Student: A lone tryptophan sits among the leucines of a helix at this site. The target is a yippee-like protein from flowering plants, and the binder is an 83-residue minibinder.

Target sequence: MGRLFVITLDGSVYSCKHCQTHLALLDDIISKSFHCRHGKAYLFDRVVNITVGEKEERLMMTGMHTVVDIFCVGCGSIVGWKYEAAHEKTQKYKEGKFILERFKVLGPDGSNYLLHHTSIRFLKCWLLEALP

Starting binder: DEELRRDVRRWLRRLRSFKRRAIRLFYKYSRGGTEMSGEQWEALYIEMKELGLIREMEELMEEEEELNARMRESRRRRRREQQ

A model of the two together, with the target as the first chain:
């Protein structure tokens, strides 16, 4: 494998859980009120050190979206997705933005996210995301 | 695939109906606001559970996963046919 050029972020950093490659800054979080199948997800304005997968339409509990999966350049692990298009007008603010799945990354203090999937937690995040 | 497109449209209609009912109940407990206390969230959850809306939400999530898998397979097939 050839040598990779990896950006090092300065500040409070979210990192790949497997290889600790820097992915995003805490200061670039747009919202912590997103949810995925495996727990909480955070919406970021900027994510670095990733490659993208194929563009696909994906059903979500907030409607149809066009997305690409995003993968850590250091180890190839899937870490979330990027919103390419949102089909619902109320969801257009997501376009061009990134989701990191909290279970897939380490927080700024090295903290792990334990899987914490319950229906009430999902409902809370979903309703806050779905409100007009 | 026509069957898949029909199933997706049906799912989206069901999702919209569920969303409308859930948001209406949210505003009942938030008294028209956009923020709620922990006690208000718990009361909302309990009523949604009693009305069967939590079960409906879970069914929608299961079908979402199934439909997304079918959509991915359909897309992969079409891309192979175009190569």
């Amino acid at each position: 494998m050839g040598r990779l050029f990896v950006i090092t972020l300065d500040g409070s950093v979210y990192s790949c859980k497997h290889c600790q490659t820097h992915l995003a800054l805490l200061d670039d979080i747009i919202s912590k009120s997103f949810h995925c199948r495996h727990g909480k997800a955070y919406l970021f304005d900027r994510v670095v050190n990733i490659t993208v997968g194929e563009k696909e339409e994906r059903l979500m509990m907030t409607g149809m979206h066009t997305v690409v999966d995003i993968f850590c350049v250091g180890c190839g692990s899937i870490v979330g997705w990027k919103y390419e298009a949102a089909h619902e007008k109320t969801q257009k603010y997501k376009e061009g933005k990134f989701i990191l799945e909290r279970f897939k990354v380490l927080g700024p203090d090295g903290s792990n996210y334990l899987l914490h999937h319950t229906s009430i937690r999902f409902l809370k995040c979903w309703l806050l995301e779905a409100l007009p | 695939d026509e069957e898949l497109r029909r199933d997706v449209r049906r799912w989206l209609r069901r999702l919209r109906s569920f969303k409308r009912r859930a948001i209406r109940l949210f505003y009942k407990y938030s008294r028209g606001g956009t923020e709620m206390s922990g006690e208000q969230w718990e009361a909302l959850y309990i009523e949604m559970k009693e009305l069967g809306l939590i079960r409906e939400m879970e069914e929608l999530m299961e079908e979402e996963e199934e439909l997304n898998a079918r959509m991915r397979e359909s897309r992969r097939r079409r891309r192979r046919e175009q190569q």

How do they meet?

Tutor: None of these binders has been made or assayed, so every structure and outcome is a prediction. Binder helices 1 and 2 lie against the target helix carrying that tryptophan, W126. Helix 3 runs from there along a target strand, whose L59 and M61 also touch helix 1.

Student: Does the M48E, M61Q, E65M mutant gain or lose affinity against the starting sequence?

Tutor: Neither, by prediction, so the start remains the parent sequence. In helix 2, E48 touches target L123 as methionine does. In helix 3, Q61 still meets target M61 and F122 but loses a backbone hydrogen bond to target R37, against which M65 now rests. Gains and losses may cancel.

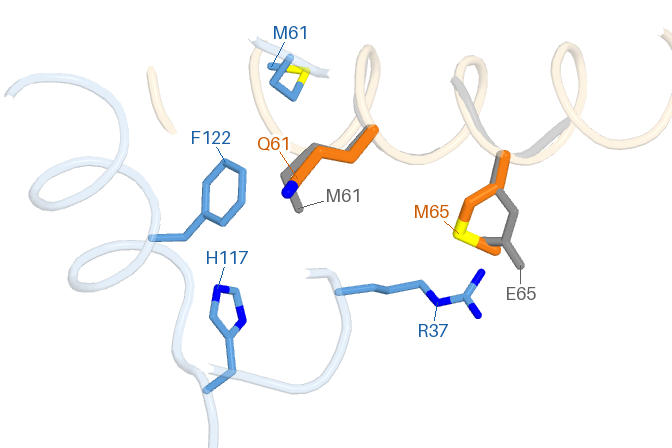
M61Q and E65M near target R37, M61 and F122, with old side chains gray, new ones orange and target residues blue. Each close-up shows one of several predicted models, with close polar atoms joined by dashes; the text counts only contacts that most of the models share.

Student: Do W11L and A22V reduce binding?

Tutor: Yes, predicted binding drops. In helix 1, W11 covers target L59 and M61, whereas the smaller leucine only grazes L59. V22 keeps target W126 and adds L127. Lost coverage or crowding at position 22 could be responsible.

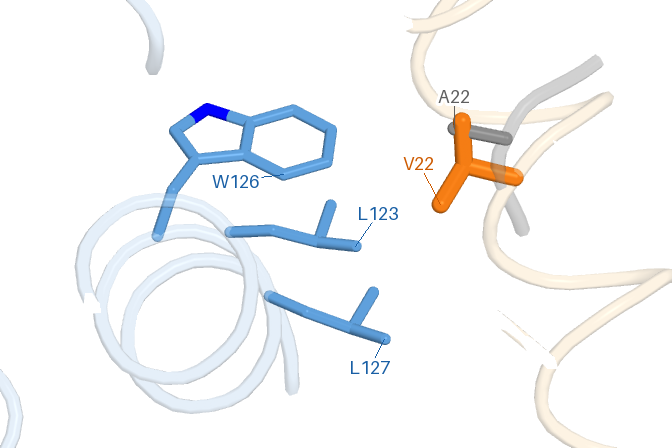
A22V beside target L123, W126 and L127.

Student: Is the Y45M, M57F mutant worse than the parent sequence?

Tutor: No, it is predicted to bind better, and both mutations carry forward. In helix 3, M57 contacts only target F122, while F57 also reaches target M61, L123 and W126. In helix 2, M45 keeps target I120 and trades S119 for L123 and K124. The phenyl ring plausibly fills a hydrophobic hollow, though neither mutation is tried alone.

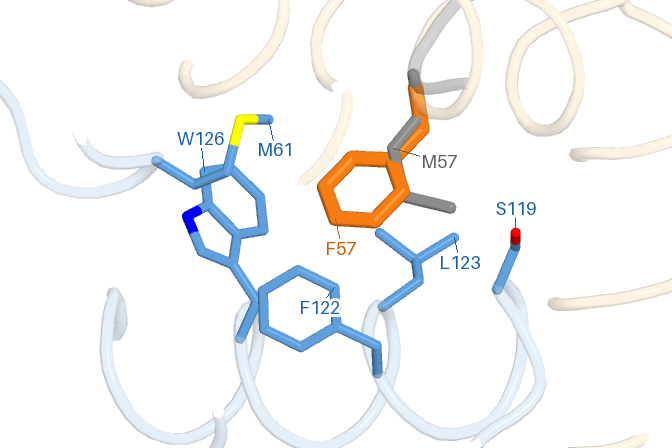
M57F among target M61, F122, L123 and W126.

Student: What is the impact of F26Y with L67Y?

Tutor: Predicted binding strength falls sharply, and no reliable bound arrangement emerges. In the parent sequence, F26 in helix 1 lies against target L128 and L131, and L67 in helix 3 against target L59. These leucines may accommodate a polar hydroxyl or extra bulk poorly.

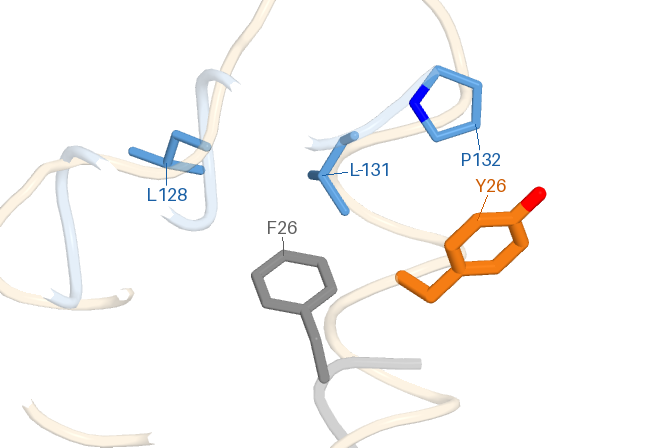
F26Y, overlaid on the earlier design's pose, near target L128, L131 and P132.

Student: I can only afford mutants that improve binding. Does W11F with R79H qualify?

Tutor: It doesn't; computed binding is flat, and the parent sequence stays. F11 keeps target L59 but lets go of target M61. At the end of helix 3, H79 gives up arginine's salt bridge to target E54. Both lost contacts therefore seem dispensable here.

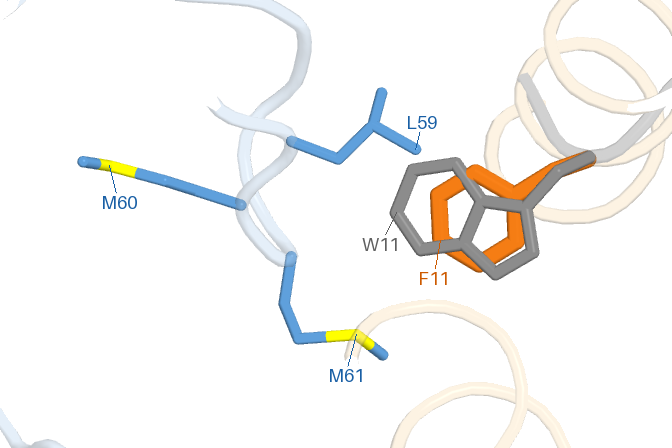
W11F beside target L59, M60 and M61.

Student: Is affinity lost or gained with F18N, I46K and E62A?

Tutor: Predicted affinity is gained, and this becomes the parent sequence. In helix 1, N18 keeps target W126 but leaves L123. Binder positions 46 and 62 make no lasting contact before or after. Binder L15 now reaches target W126, K19 forms a salt bridge with target E129, and I23 moves from target A130 and L131 to L127. Perhaps the smaller residue lets helix 1 resettle, though the charge changes could also contribute.

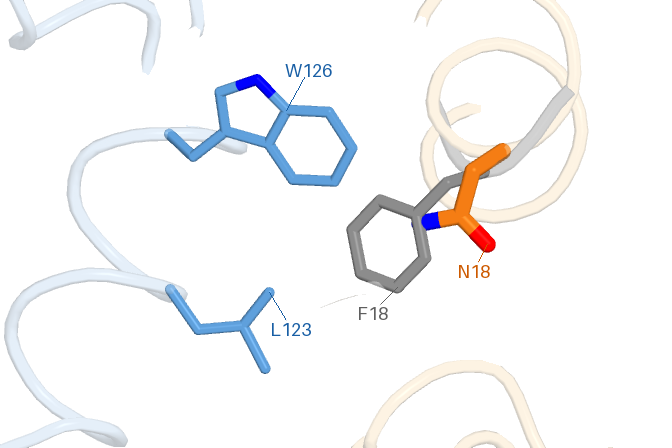
F18N beside target L123 and W126.

Student: Do Y27H, L53Q and L60V weaken binding?

Tutor: No, they are predicted to strengthen it, and all three join the parent sequence. In helix 3, V60 sits against target M61, which leucine only skims, so the shorter branched side chain may fit better. Binder positions 27 and 53 stay off the target, but their share cannot be separated out.

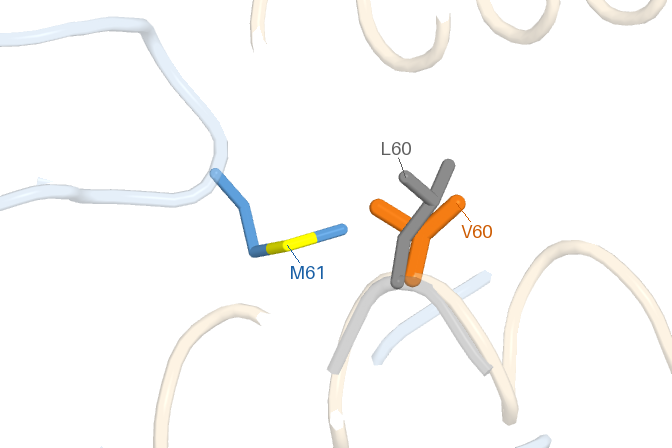
L60V beside target M61.

Student: Is the N18V, M61Y, R79H mutant a poorer binder?

Tutor: Yes, it is predicted to be worse. V18 engages target W126 more than asparagine does, and Y61 adds target R37 and S119. However, H79 loses the salt bridge to target E54, and binder K19 loses its own to target E129. R79H appears tolerated earlier, which casts suspicion on the other two mutations despite their added contacts.

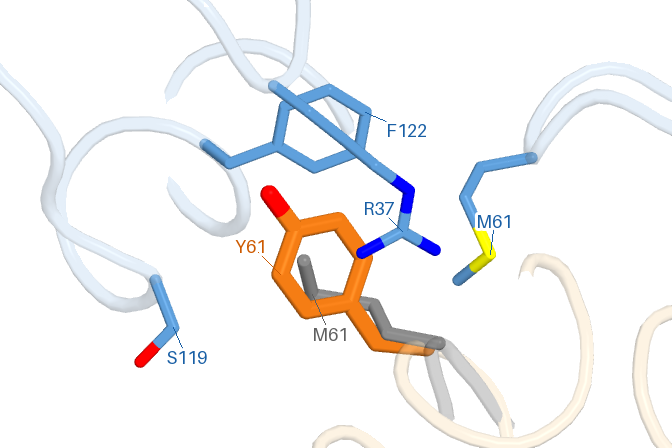
M61Y among target R37, M61, S119 and F122.

Student: How do L15F, K19F and A22N affect binding strength?

Tutor: It decreases greatly in the prediction. Along helix 1, F15 keeps target M61 and W126, F19 retains W126 but cannot pair with target E129, and polar N22 brushes target leucines. Binder F57 and V60 both lose target M61, suggesting that the added bulk disturbs the central packing.

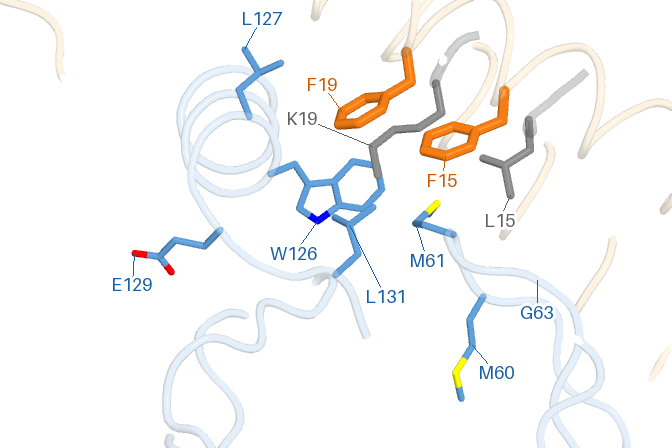
L15F and K19F near target M61, W126, L127 and E129.

Student: Does the F26M, F57I, L67D mutant earn a place in my budget?

Tutor: It doesn't; expected binding plunges, with no dependable model of the complex. The mutations remove the rings that cover target L127 and L128 and the hollow by F122, and put a carboxylate where leucine meets target L59. Any of these could undermine the hydrophobic interface.

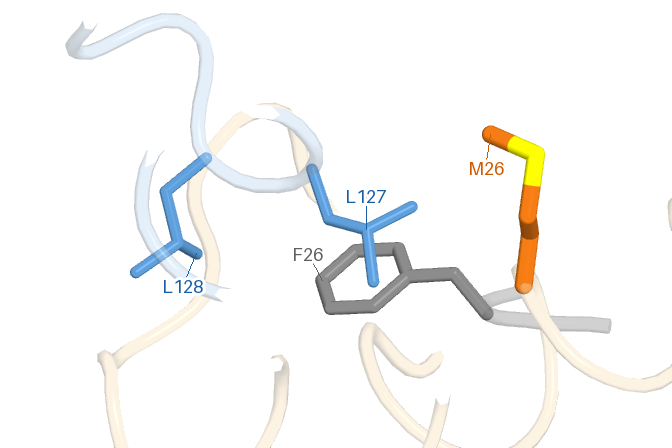
F26M, overlaid on the earlier design's pose, beside target L127 and L128.

Student: Which way does affinity move with N18Y and N68W?

Tutor: Far down, by prediction, and the binder's placement is uncertain. In the parent sequence, N18 only skims target W126, while N68 in helix 3 hydrogen bonds to the backbone of target L59. A small amide suits an exposed strand edge, and tryptophan probably cannot replace it, though tyrosine may also crowd W126.

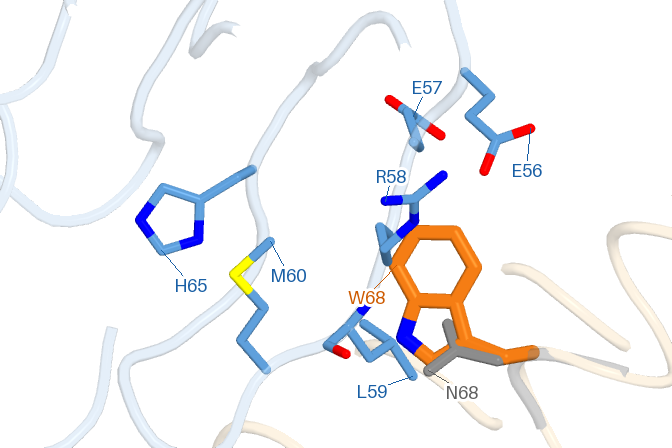
N68W, overlaid on the earlier design's pose, near target E57, R58 and L59.

Student: Do K19L, E58Q and R75Y reduce binding?

Tutor: Yes, severely in the prediction, leaving no trustworthy complex to inspect. Binder K19 and R75 ordinarily pair with target E129 and E56, and neutral replacements cannot form those salt bridges. E58Q also alters helix 3's hydrogen bond partner for target S119. Lost charge pairing is a plausible cause.

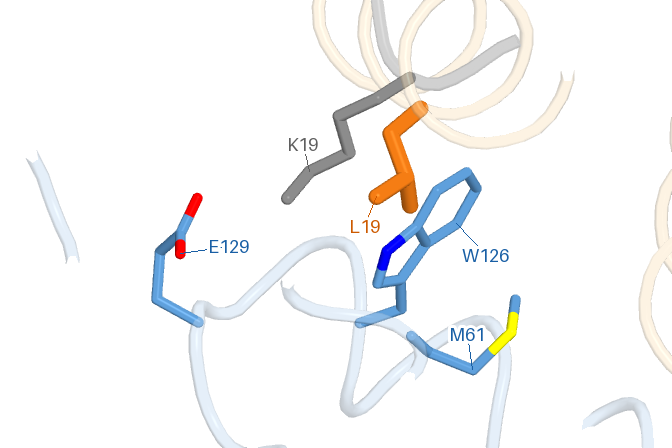
K19L, overlaid on the earlier design's pose, near target M61, W126 and E129.

Student: Is the L15V, E58D mutant worse than the parent sequence?

Tutor: Yes, its modelled binding is much worse. Both side chains shorten: V15 keeps target W126 but loses target M61, and D58 still hydrogen bonds to target S119 without nestling against it. Reach seems to matter, although such modest contact changes hardly explain so large a drop.

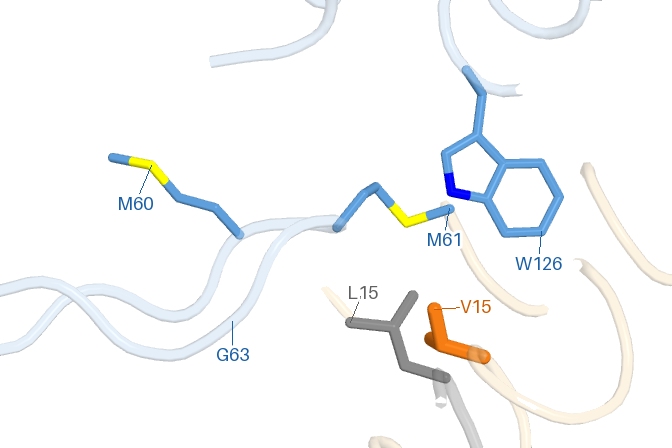
L15V near target M61 and W126.

Student: Tell me the effect of V60A, L67V and R75I.

Tutor: Computed binding strength decreases steeply, and no convincing docked structure results. All three shorten helix 3 side chains, which in the parent sequence meet target M61, L59 and E56 respectively. Thinner hydrophobic cover and a missing salt bridge may loosen the hold along the strand.

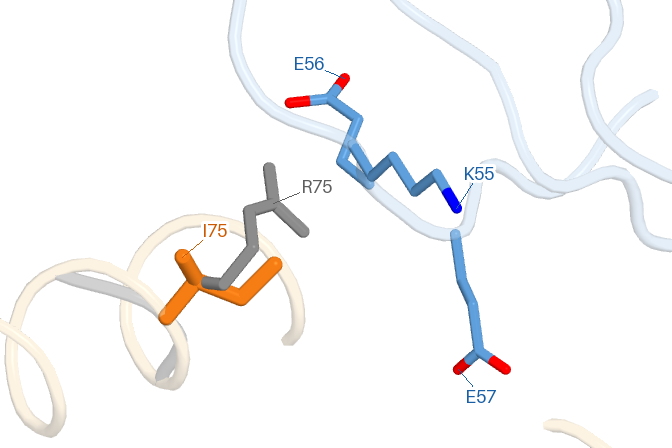
R75I, overlaid on the earlier design's pose, near target K55, E56 and E57.

Student: If I pay only for improvements, does the N18F, I23V, V60L mutant qualify?

Tutor: No, predicted binding goes down. Two mutations restore starting residues: F18 regains target L123, and L60 again scarcely reaches target M61. V23 shifts from target L127 to L131, while binder L15 loses target W126 and K19 loses target E129. This looks like a reversal of helix 1's earlier resettling.

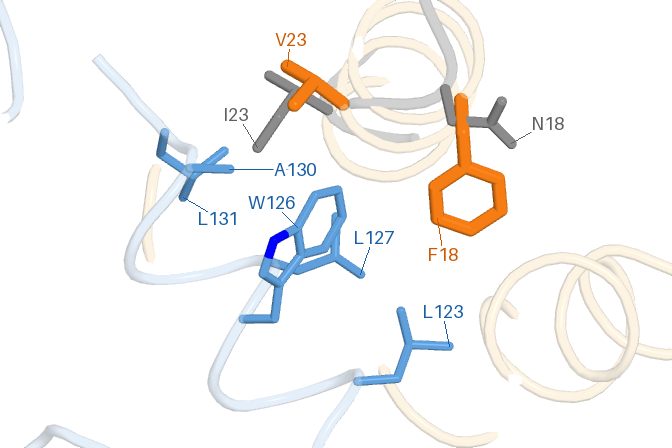
I23V and N18F near target L123, W126, L127 and L131.

Student: Does the W11Y, A22V, M45I mutant lose or gain affinity?

Tutor: It loses a great deal of predicted affinity. Y11 still touches target L59, V22 presses on target L127, and I45 contacts target I120 instead of L123. Binder L15, K19 and I23 lose target W126, E129 and L127 respectively. Valine may nudge helix 1 aside, but its effect is not isolated.

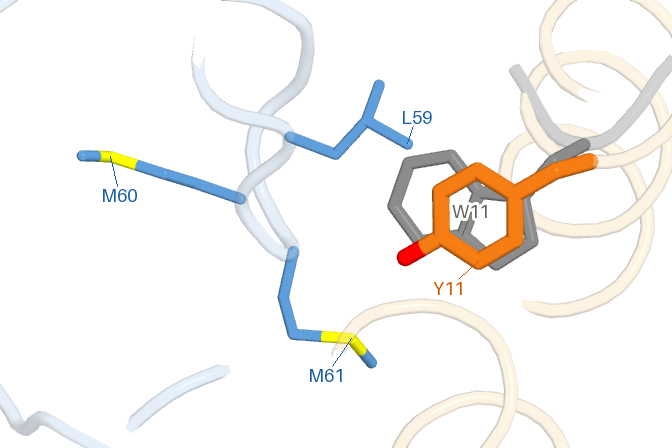
W11Y beside target L59, M60 and M61.

Student: Do R16K, A22H and N68W lower binding?

Tutor: Yes, drastically by prediction, with no well-defined binding position. K16 keeps the charge with which arginine in helix 1 pairs with target E88. H22 adds bulk beside target W126 and L127, and W68 removes the amide that bonds to the target backbone. Both mutants containing N68W fare badly, which implicates it without proof.

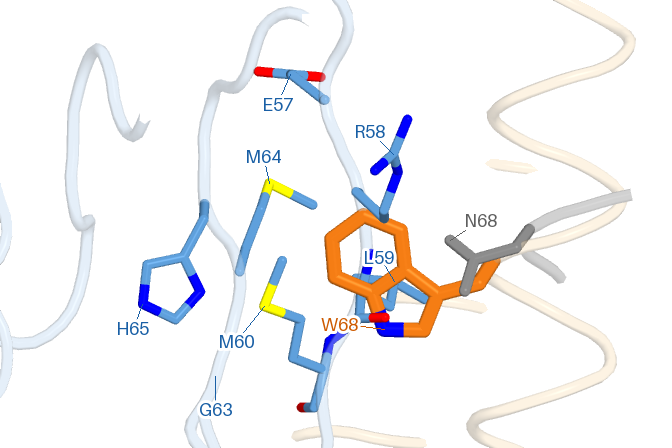
N68W, overlaid on the earlier design's pose, near target R58, L59 and M64.

Student: Is the A22R, F57L, E64K mutant worse at binding?

Tutor: Yes, it is modelled as worse. R22 leans on target W126 and L127, but L57 loses target M61 and F122. In helix 3, K64 forfeits glutamate's salt bridge to target R37 and its hydrogen bond to the backbone of target M61. Reduced packing and charge repulsion may both contribute.

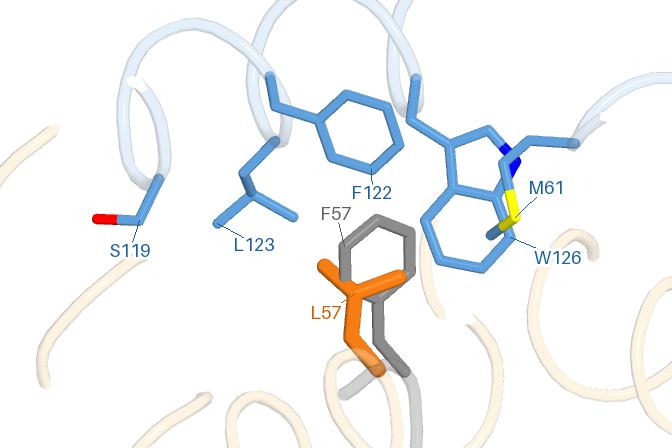
F57L among target M61, F122, L123 and W126.

Student: Which design is best overall?

Tutor: The one carrying F18N, Y27H, Y45M, I46K, L53Q, M57F, L60V and E62A. It is predicted to bind far better than the start, with a confidently modelled interface.

Final binder: DEELRRDVRRWLRRLRSNKRRAIRLFHKYSRGGTEMSGEQWEALMKEMKELGQIREFEEVMAEEEELNARMRESRRRRRREQQ

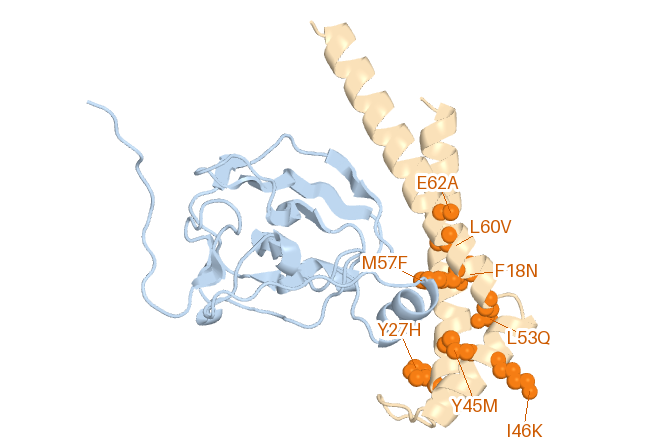
The whole final complex, with the target pale blue, the binder pale orange and side chains that differ from the start as orange spheres.

Student: What does this target want from a binder?

Tutor: The predictions favor a hydrophobic center, with an aromatic F57 among target M61, F122, L123 and W126, a leucine at 15 spanning target M61 and W126, and a compact V60. Nonpolar binder residues I23, F26, W41 and M45 cover the target helix's leucines, while L67 and a ring at 11 cover target L59.

Around that center, they favor matched polar partners: binder K19, E64 and R75 opposite target E129, R37 and E56, binder E58 at target S119, and binder N68 at the strand backbone. They disfavor enlarging binder positions 18, 22 and 68, shortening 15, 57 and 67, and removing those paired charges. Because the mutations come in groups, each preference for a single position remains an inference.